# Nanobody design against a Leptonema illini DUF1285 protein

The target is the DUF1285 domain-containing protein from Leptonema illini.

Target sequence: MSLETITDIHVDERGQWWNATERLIHEGILFFFKSNLYRAADGRFFIRSEFGDRTETGWLRAVRGFPIFADRTLVEPERGVVRLVLDNGLILERRGEQLSVGDADLVWTDLLPSELHPALGERSVPVRLRPGAMSSLAAFLEEDGEHWALNLGGEKQTLAEKIPDFTSDPGR

Starting nanobody, numbered sequentially: EVQLQASGGGLVQAGGSLRLSCAASRSISTMLSAGWYRQAPGKQRELVASIFSNGSTYYPDSVKGRFAISRDNAENTVYLQMNSLKPEDTAVYYCNTVNMRLNEFWGQGTQVTVSS

Modelled complex:
Amino acid sequence: MSLETITDIHVDERGQWWNATERLIHEGILFFFKSNLYRAADGRFFIRSEFGDRTETGWLRAVRGFPIFADRTLVEPERGVVRLVLDNGLILERRGEQLSVGDADLVWTDLLPSELHPALGERSVPVRLRPGAMSSLAAFLEEDGEHWALNLGGEKQTLAEKIPDFTSDPGR
Amino acid sequence: EVQLQASGGGLVQAGGSLRLSCAASRSISTMLSAGWYRQAPGKQRELVASIFSNGSTYYPDSVKGRFAISRDNAENTVYLQMNSLKPEDTAVYYCNTVNMRLNEFWGQGTQVTVSS
């Protein structure tokens, strides 16, 4: 049995979550929402969870900024990877080529459908590194011409310059 | 509207255990979450445990492994089992629930005091 609702939940440009005009600050509820967040093929974001014999899907009103953040970065130079500890409870393993750099202090990555629930989600969910996560990464970042690279174990891994895609709302 | 009544607080020695109960006036099985918060004097209120409608739980690092939240839907009651208590756990403990429309309901606080 499946129930779908268009909610008043939205994420603003700063990554703050709202229910209509009230900011969501309940740490447990935010963790629950972020750990059950998916993106449909049409680009809309939804929260899905199973409650016994029913499935509930709540469509977010809008997502105008990063819905999920990495709070910490653990650098493993001998393995040539970094590990991102997300605020949705996941830990991601990334090479520099899987990280993207943008305007001033923006480093982000895609949370891939294959890293989400196997039967849900058809598009990636964008994840931004918080300043604390950046601090651990910064010691391994180098400018390489007009690009940024991670130097892990002596190998340069060039960061992507991909632009995050938040807009899938019908407001264009 | 949900009315919540927390109980089970008291004085306990460090290393000891305590179980808090939060009785709800309505079915808690229809709530998005139930949880426990605590507030020590001069500090901000902090979450210590949440249990969600799908049965999953959340704990911050400060209590993970020591505290366990559970619920009994038949009795409309949420429990917090607190083990290996430390003086730093001394606080007023509050239970809350959040419904599917994200309205929050809070219980009265119950004092927990952990002596050294």

All structures and effects on binding described here come from computation, not experiment.

## Contacts across the three CDRs

Round 1 tests S53P in the binder's CDR2, and predicted binding improves. The starting design has no reliable placement on the target, whereas the mutant docks with P53 against target F32 and F51. Proline may suit these aromatic rings while also stiffening the loop. This design becomes the template, the best so far, on which further mutations are made.

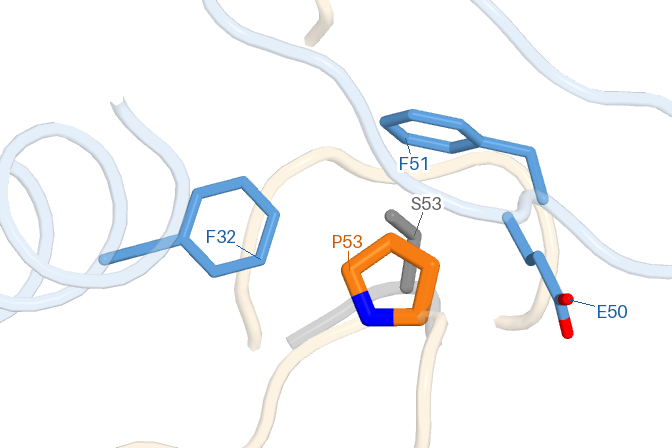
S53P beside target F32, E50 and F51, with the old side chain gray, the new one orange and target residues blue. Each close-up shows one of several predicted models, with close polar atoms joined by dashes; only those that persist from model to model count as bonds in the text.

Introducing S33N/Y58W in round 2 is expected to lower binding. Binder position 33, in CDR1, still meets target I29. W58 keeps the tyrosine's contacts with target E27, G28 and F31 but loses its hydrogen bond to E27. Neither mutation can be blamed individually, and the template stands.

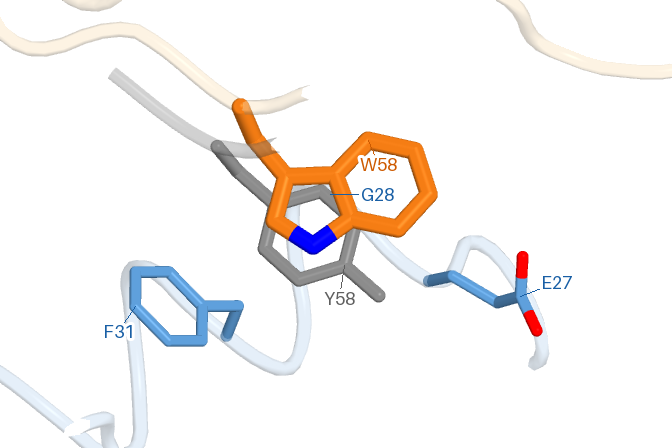
Y58W with target E27, G28 and F31.

With V98Y/L102T in CDR3, round 3 is predicted to bind far worse. In the template, V98 rests on target I29, and L102 on target N19 and L24. The mutant cannot be placed reliably, perhaps because tyrosine crowds the site or threonine covers too little of it. Both mutations are dropped.

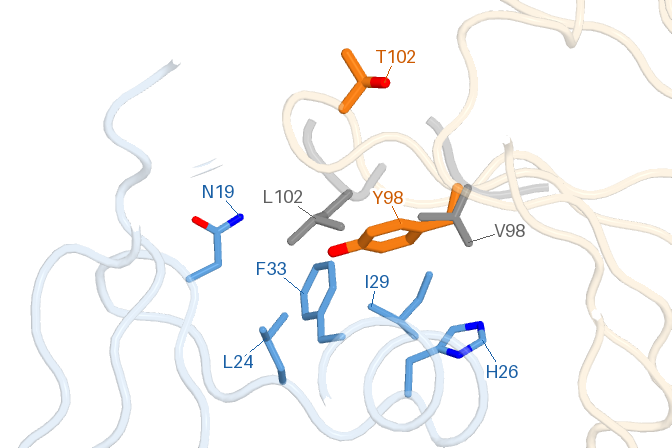
V98Y/L102T near target N19, L24 and I29.

## The CDR2 turn

Round 4, F52L, sends predicted affinity sharply down. The binder's F52 lies against G28 and F32 of the target helix, and with leucine no dependable docking remains. A flat ring probably covers the surface exposed by glycine better than a branched side chain does. F52 stays.

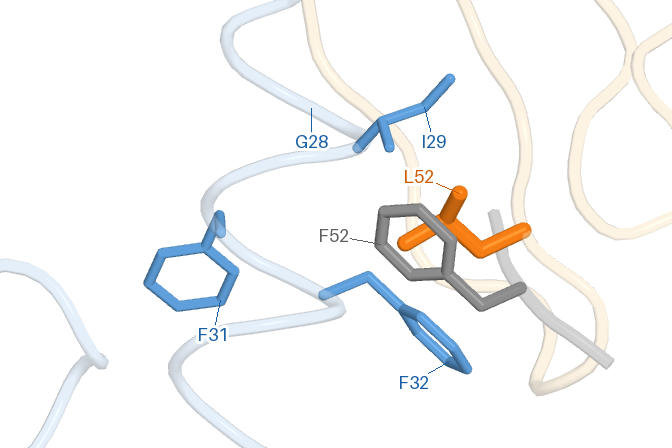
F52L beside target G28, I29, F31 and F32.

Round 5 makes N54R, and modelled binding is much weaker. The binder's N54 only brushes target F32, N36, S49 and E50, yet replacing it leaves the complex uncertain. Arginine could in principle pair with E50, but may be too long for this spot. It is not kept.

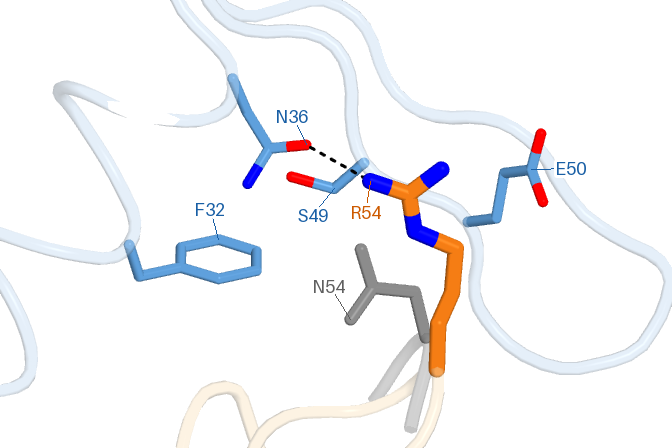
N54R among target F32, N36, S49 and E50.

Introducing P53A/N54Y in round 6 is expected to reduce binding greatly. It removes the proline ring from target F32 and F51 and replaces the lightly engaged asparagine with a bulky aromatic. No credible binding arrangement emerges. Either change could be responsible, and neither is retained.

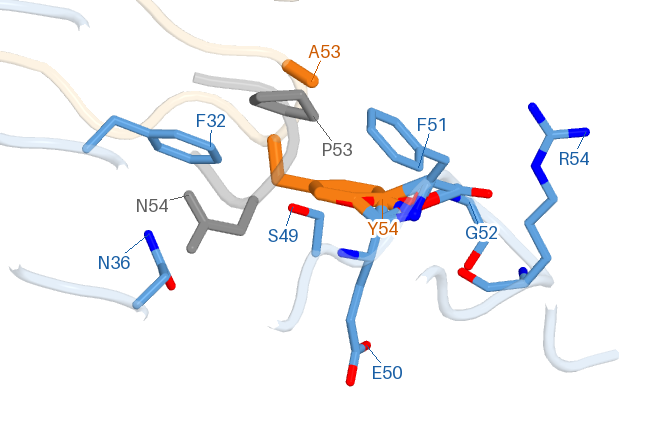
P53A/N54Y near target F32, S49, E50 and F51.

## The CDR2 flank and the target helix

With T57W/Y58W, round 7 is predicted to bind far better and becomes the template. Binder W57 only grazes target F31, as threonine did. W58 covers target E27, G28 and F31 without the tyrosine's hydrogen bond, and framework Y37 loses its packing against target H26. These contacts do not explain the gain. Y58W also appeared in round 2, so the accompanying mutation evidently matters.

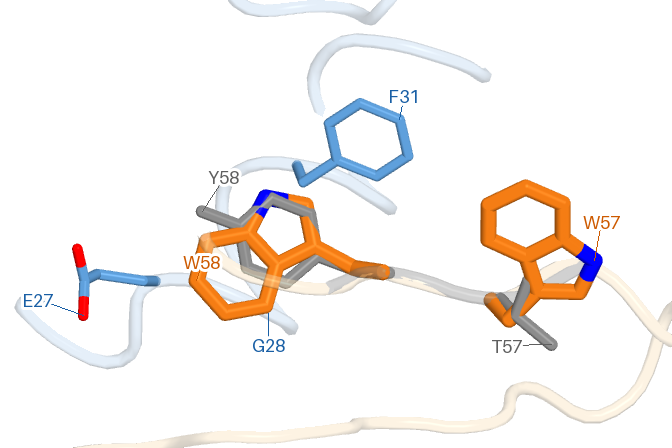
T57W/Y58W with target E27, G28 and F31.

Round 8, S56Y/L102I, brings a steep fall in predicted affinity. Binder S56 has only slight contact with target F32, while L102 now reaches target N19, L24 and I29. The mutant has no trustworthy placement and is discarded. Both added bulk at 56 and altered branching at 102 are possible causes.

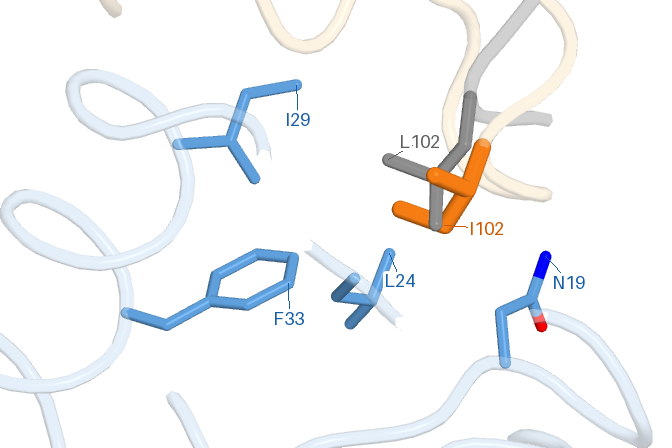
L102I near target N19, L24, I29 and F33.

Round 9 makes S56Q, and predicted binding improves. Where serine merely skimmed target F32, glutamine hydrogen-bonds to target S35 and N36. Its longer reach and amide group appear to suit this polar part of the helix, even though binder P53 loses its contact with F32. Q56 joins the template.

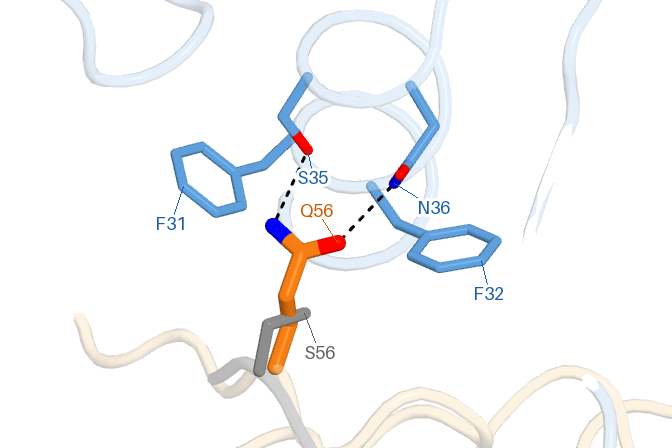
S56Q beside target F32, S35 and N36.

Introducing W58Y in round 10 is expected to lower binding. Tyrosine restores the hydrogen bond to target E27 and keeps the same packing partners, but binder S33 and L102 both lose target I29. This reversion isolates a benefit from W58, whose broader ring seems worth more here than the hydrogen bond. Tryptophan stays.

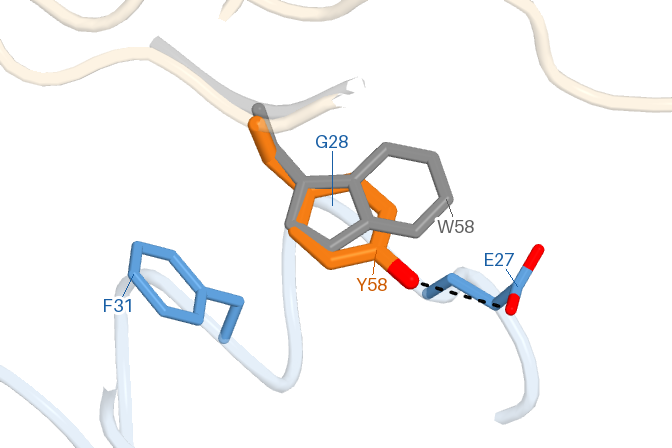
W58Y against target E27, G28 and F31.

## Around target I29 and F51

With P53V, round 11 is predicted to bind much worse. Valine still meets target F51, and binder N54 and L102 pick up target F32 and F33, respectively. However, N54 loses the hydrogen bond it makes to target S49 in the template, and binder S33 and L102 leave target I29. Proline, which is retained, probably holds a loop shape that supports these other contacts.

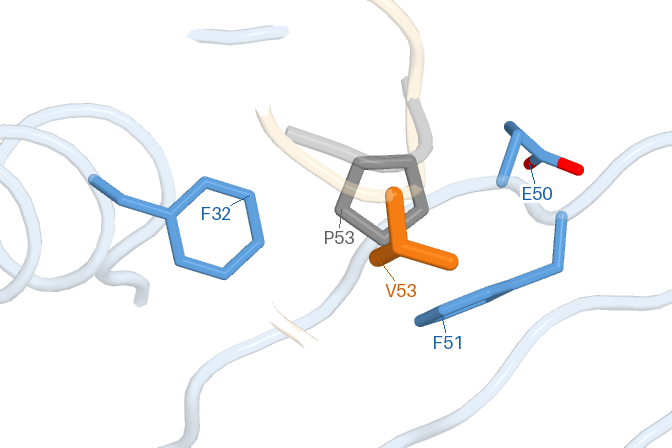
P53V near target F32, E50 and F51.

Round 12, P53S/Q56S, restores two starting residues, and predicted affinity drops sharply. Binder S53 still touches target F51, but S56 cannot make the hydrogen bonds to target S35 and N36. The bond to target S49 and the same two I29 contacts also disappear. This agrees with the separate gains from P53 and Q56, and both stay.

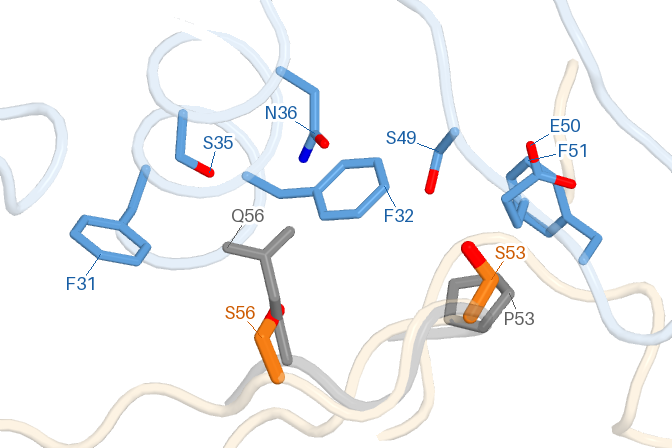
P53S/Q56S with target F32, S35, N36 and F51.

Round 13 makes L32G in CDR1, and modelled binding is far weaker. The binder's leucine nestles among target I29, F32, F33 and F51, linking the helix to the neighboring strand. With glycine, the binder no longer docks convincingly, probably because this hydrophobic cluster is left unfilled and the loop is looser. L32 is kept.

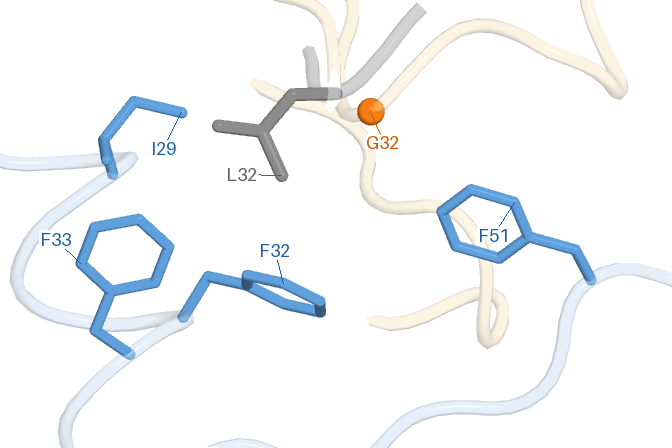
L32G amid target I29, F32, F33 and F51.

## CDR2 from base to tip

Introducing W58I in round 14 is expected to lower binding substantially. Isoleucine retains target F31 but gives up E27 and G28. Binder Y37 gains contact with target H26 and a hydrogen bond to the G28 backbone, while binder L47 loses H26 and binder F52 and L102 lose target I29. Hydrophobicity alone seems insufficient without a broad ring, so W58 remains.

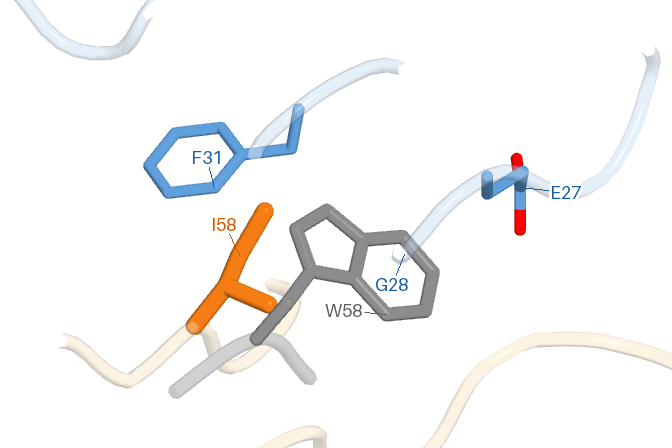
W58I beside target E27, G28 and F31.

With S50P, round 15 is predicted to bind far worse. Binder S50 has only glancing contact with target H26 and G28, yet the mutant's placement becomes unreliable. Proline removes a backbone hydrogen-bond donor and may distort the strand leading into CDR2. It is not adopted.

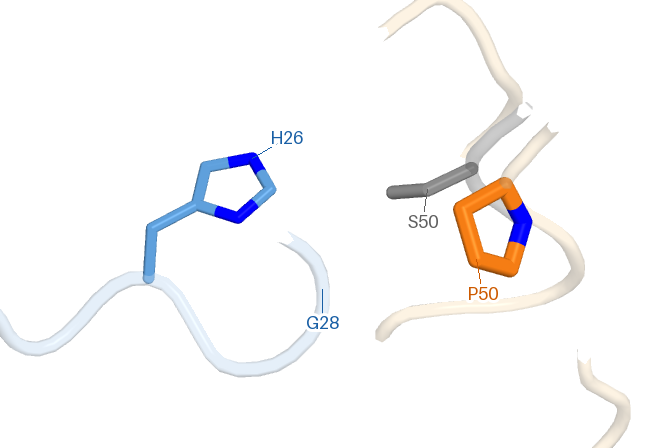
S50P near target H26 and G28.

Round 16, S50A/P53G, sends predicted affinity down. Binder A50 makes no consistent target contact, and G53 only skims target E50 and F51. Binder M100 gains target E56, but binder S33, L47 and L102 lose target I29, H26 and L24, respectively. A more flexible loop could contribute, although the two mutations are not separated. The template is unchanged.

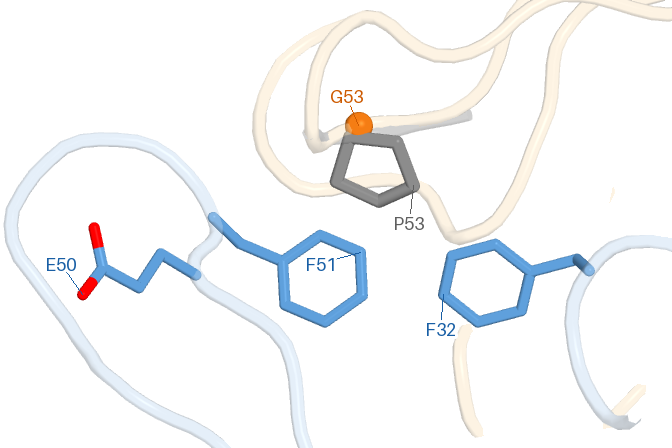
P53G near target F32, E50 and F51.

Round 17 makes P53L, and predicted binding is much weaker. Leucine keeps target F51, which binder N54 now also touches, and binder L102 gains target F33. Meanwhile binder L32 loses F33, and binder S33 and L102 lose target I29. As with valine, a hydrophobic replacement seems unable to reproduce the geometry that proline sets, so P53 stays.

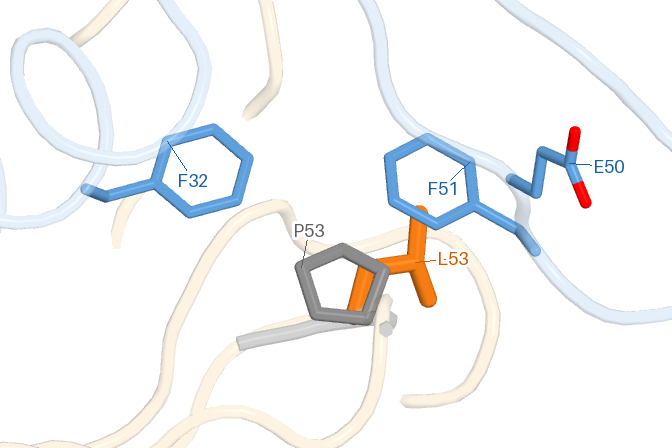
P53L beside target F32, E50 and F51.

## What the target favors

The best design is the round 9 template, carrying S53P/S56Q/T57W/Y58W. It has a confidently modelled interface and is predicted to bind far better than the start.

Final sequence: EVQLQASGGGLVQAGGSLRLSCAASRSISTMLSAGWYRQAPGKQRELVASIFPNGQWWYPDSVKGRFAISRDNAENTVYLQMNSLKPEDTAVYYCNTVNMRLNEFWGQGTQVTVSS

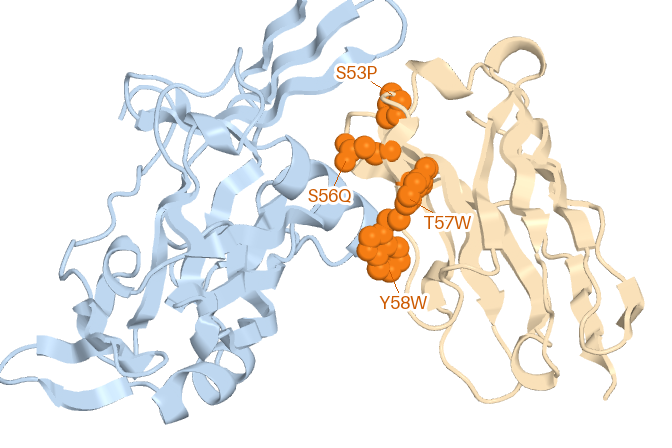
The whole final complex, with the target pale blue, the binder pale orange and side chains that differ from the start as orange spheres.

The predictions favor hydrophobic coverage of the target helix around G28, I29, F31, F32 and F33, extending to strand residue F51. The binder supplies this with leucine at 32, an aromatic ring at 52 and a broad ring at 58, where tryptophan outperforms tyrosine and isoleucine. Proline is preferred at 53, probably for loop shape as well as contact with F51. W57 belongs to the favored design, but its own contribution is untested.

At the polar edge, the predictions favor binder Q56 reaching target S35 and N36, and the compact N54 bonding to target S49. In CDR3, V98, M100 and L102 add nonpolar contacts with target I29, F51 and L24, while framework Y37 and L47 meet target H26, though none of these is tested alone.

The models argue against removing the binder's side chain at 32, placing proline at 50, substituting leucine at 52, replacing P53, or putting arginine at 54. They also caution against treating lightly contacting positions as free to change, or valuing one extra hydrogen bond above the packing around it.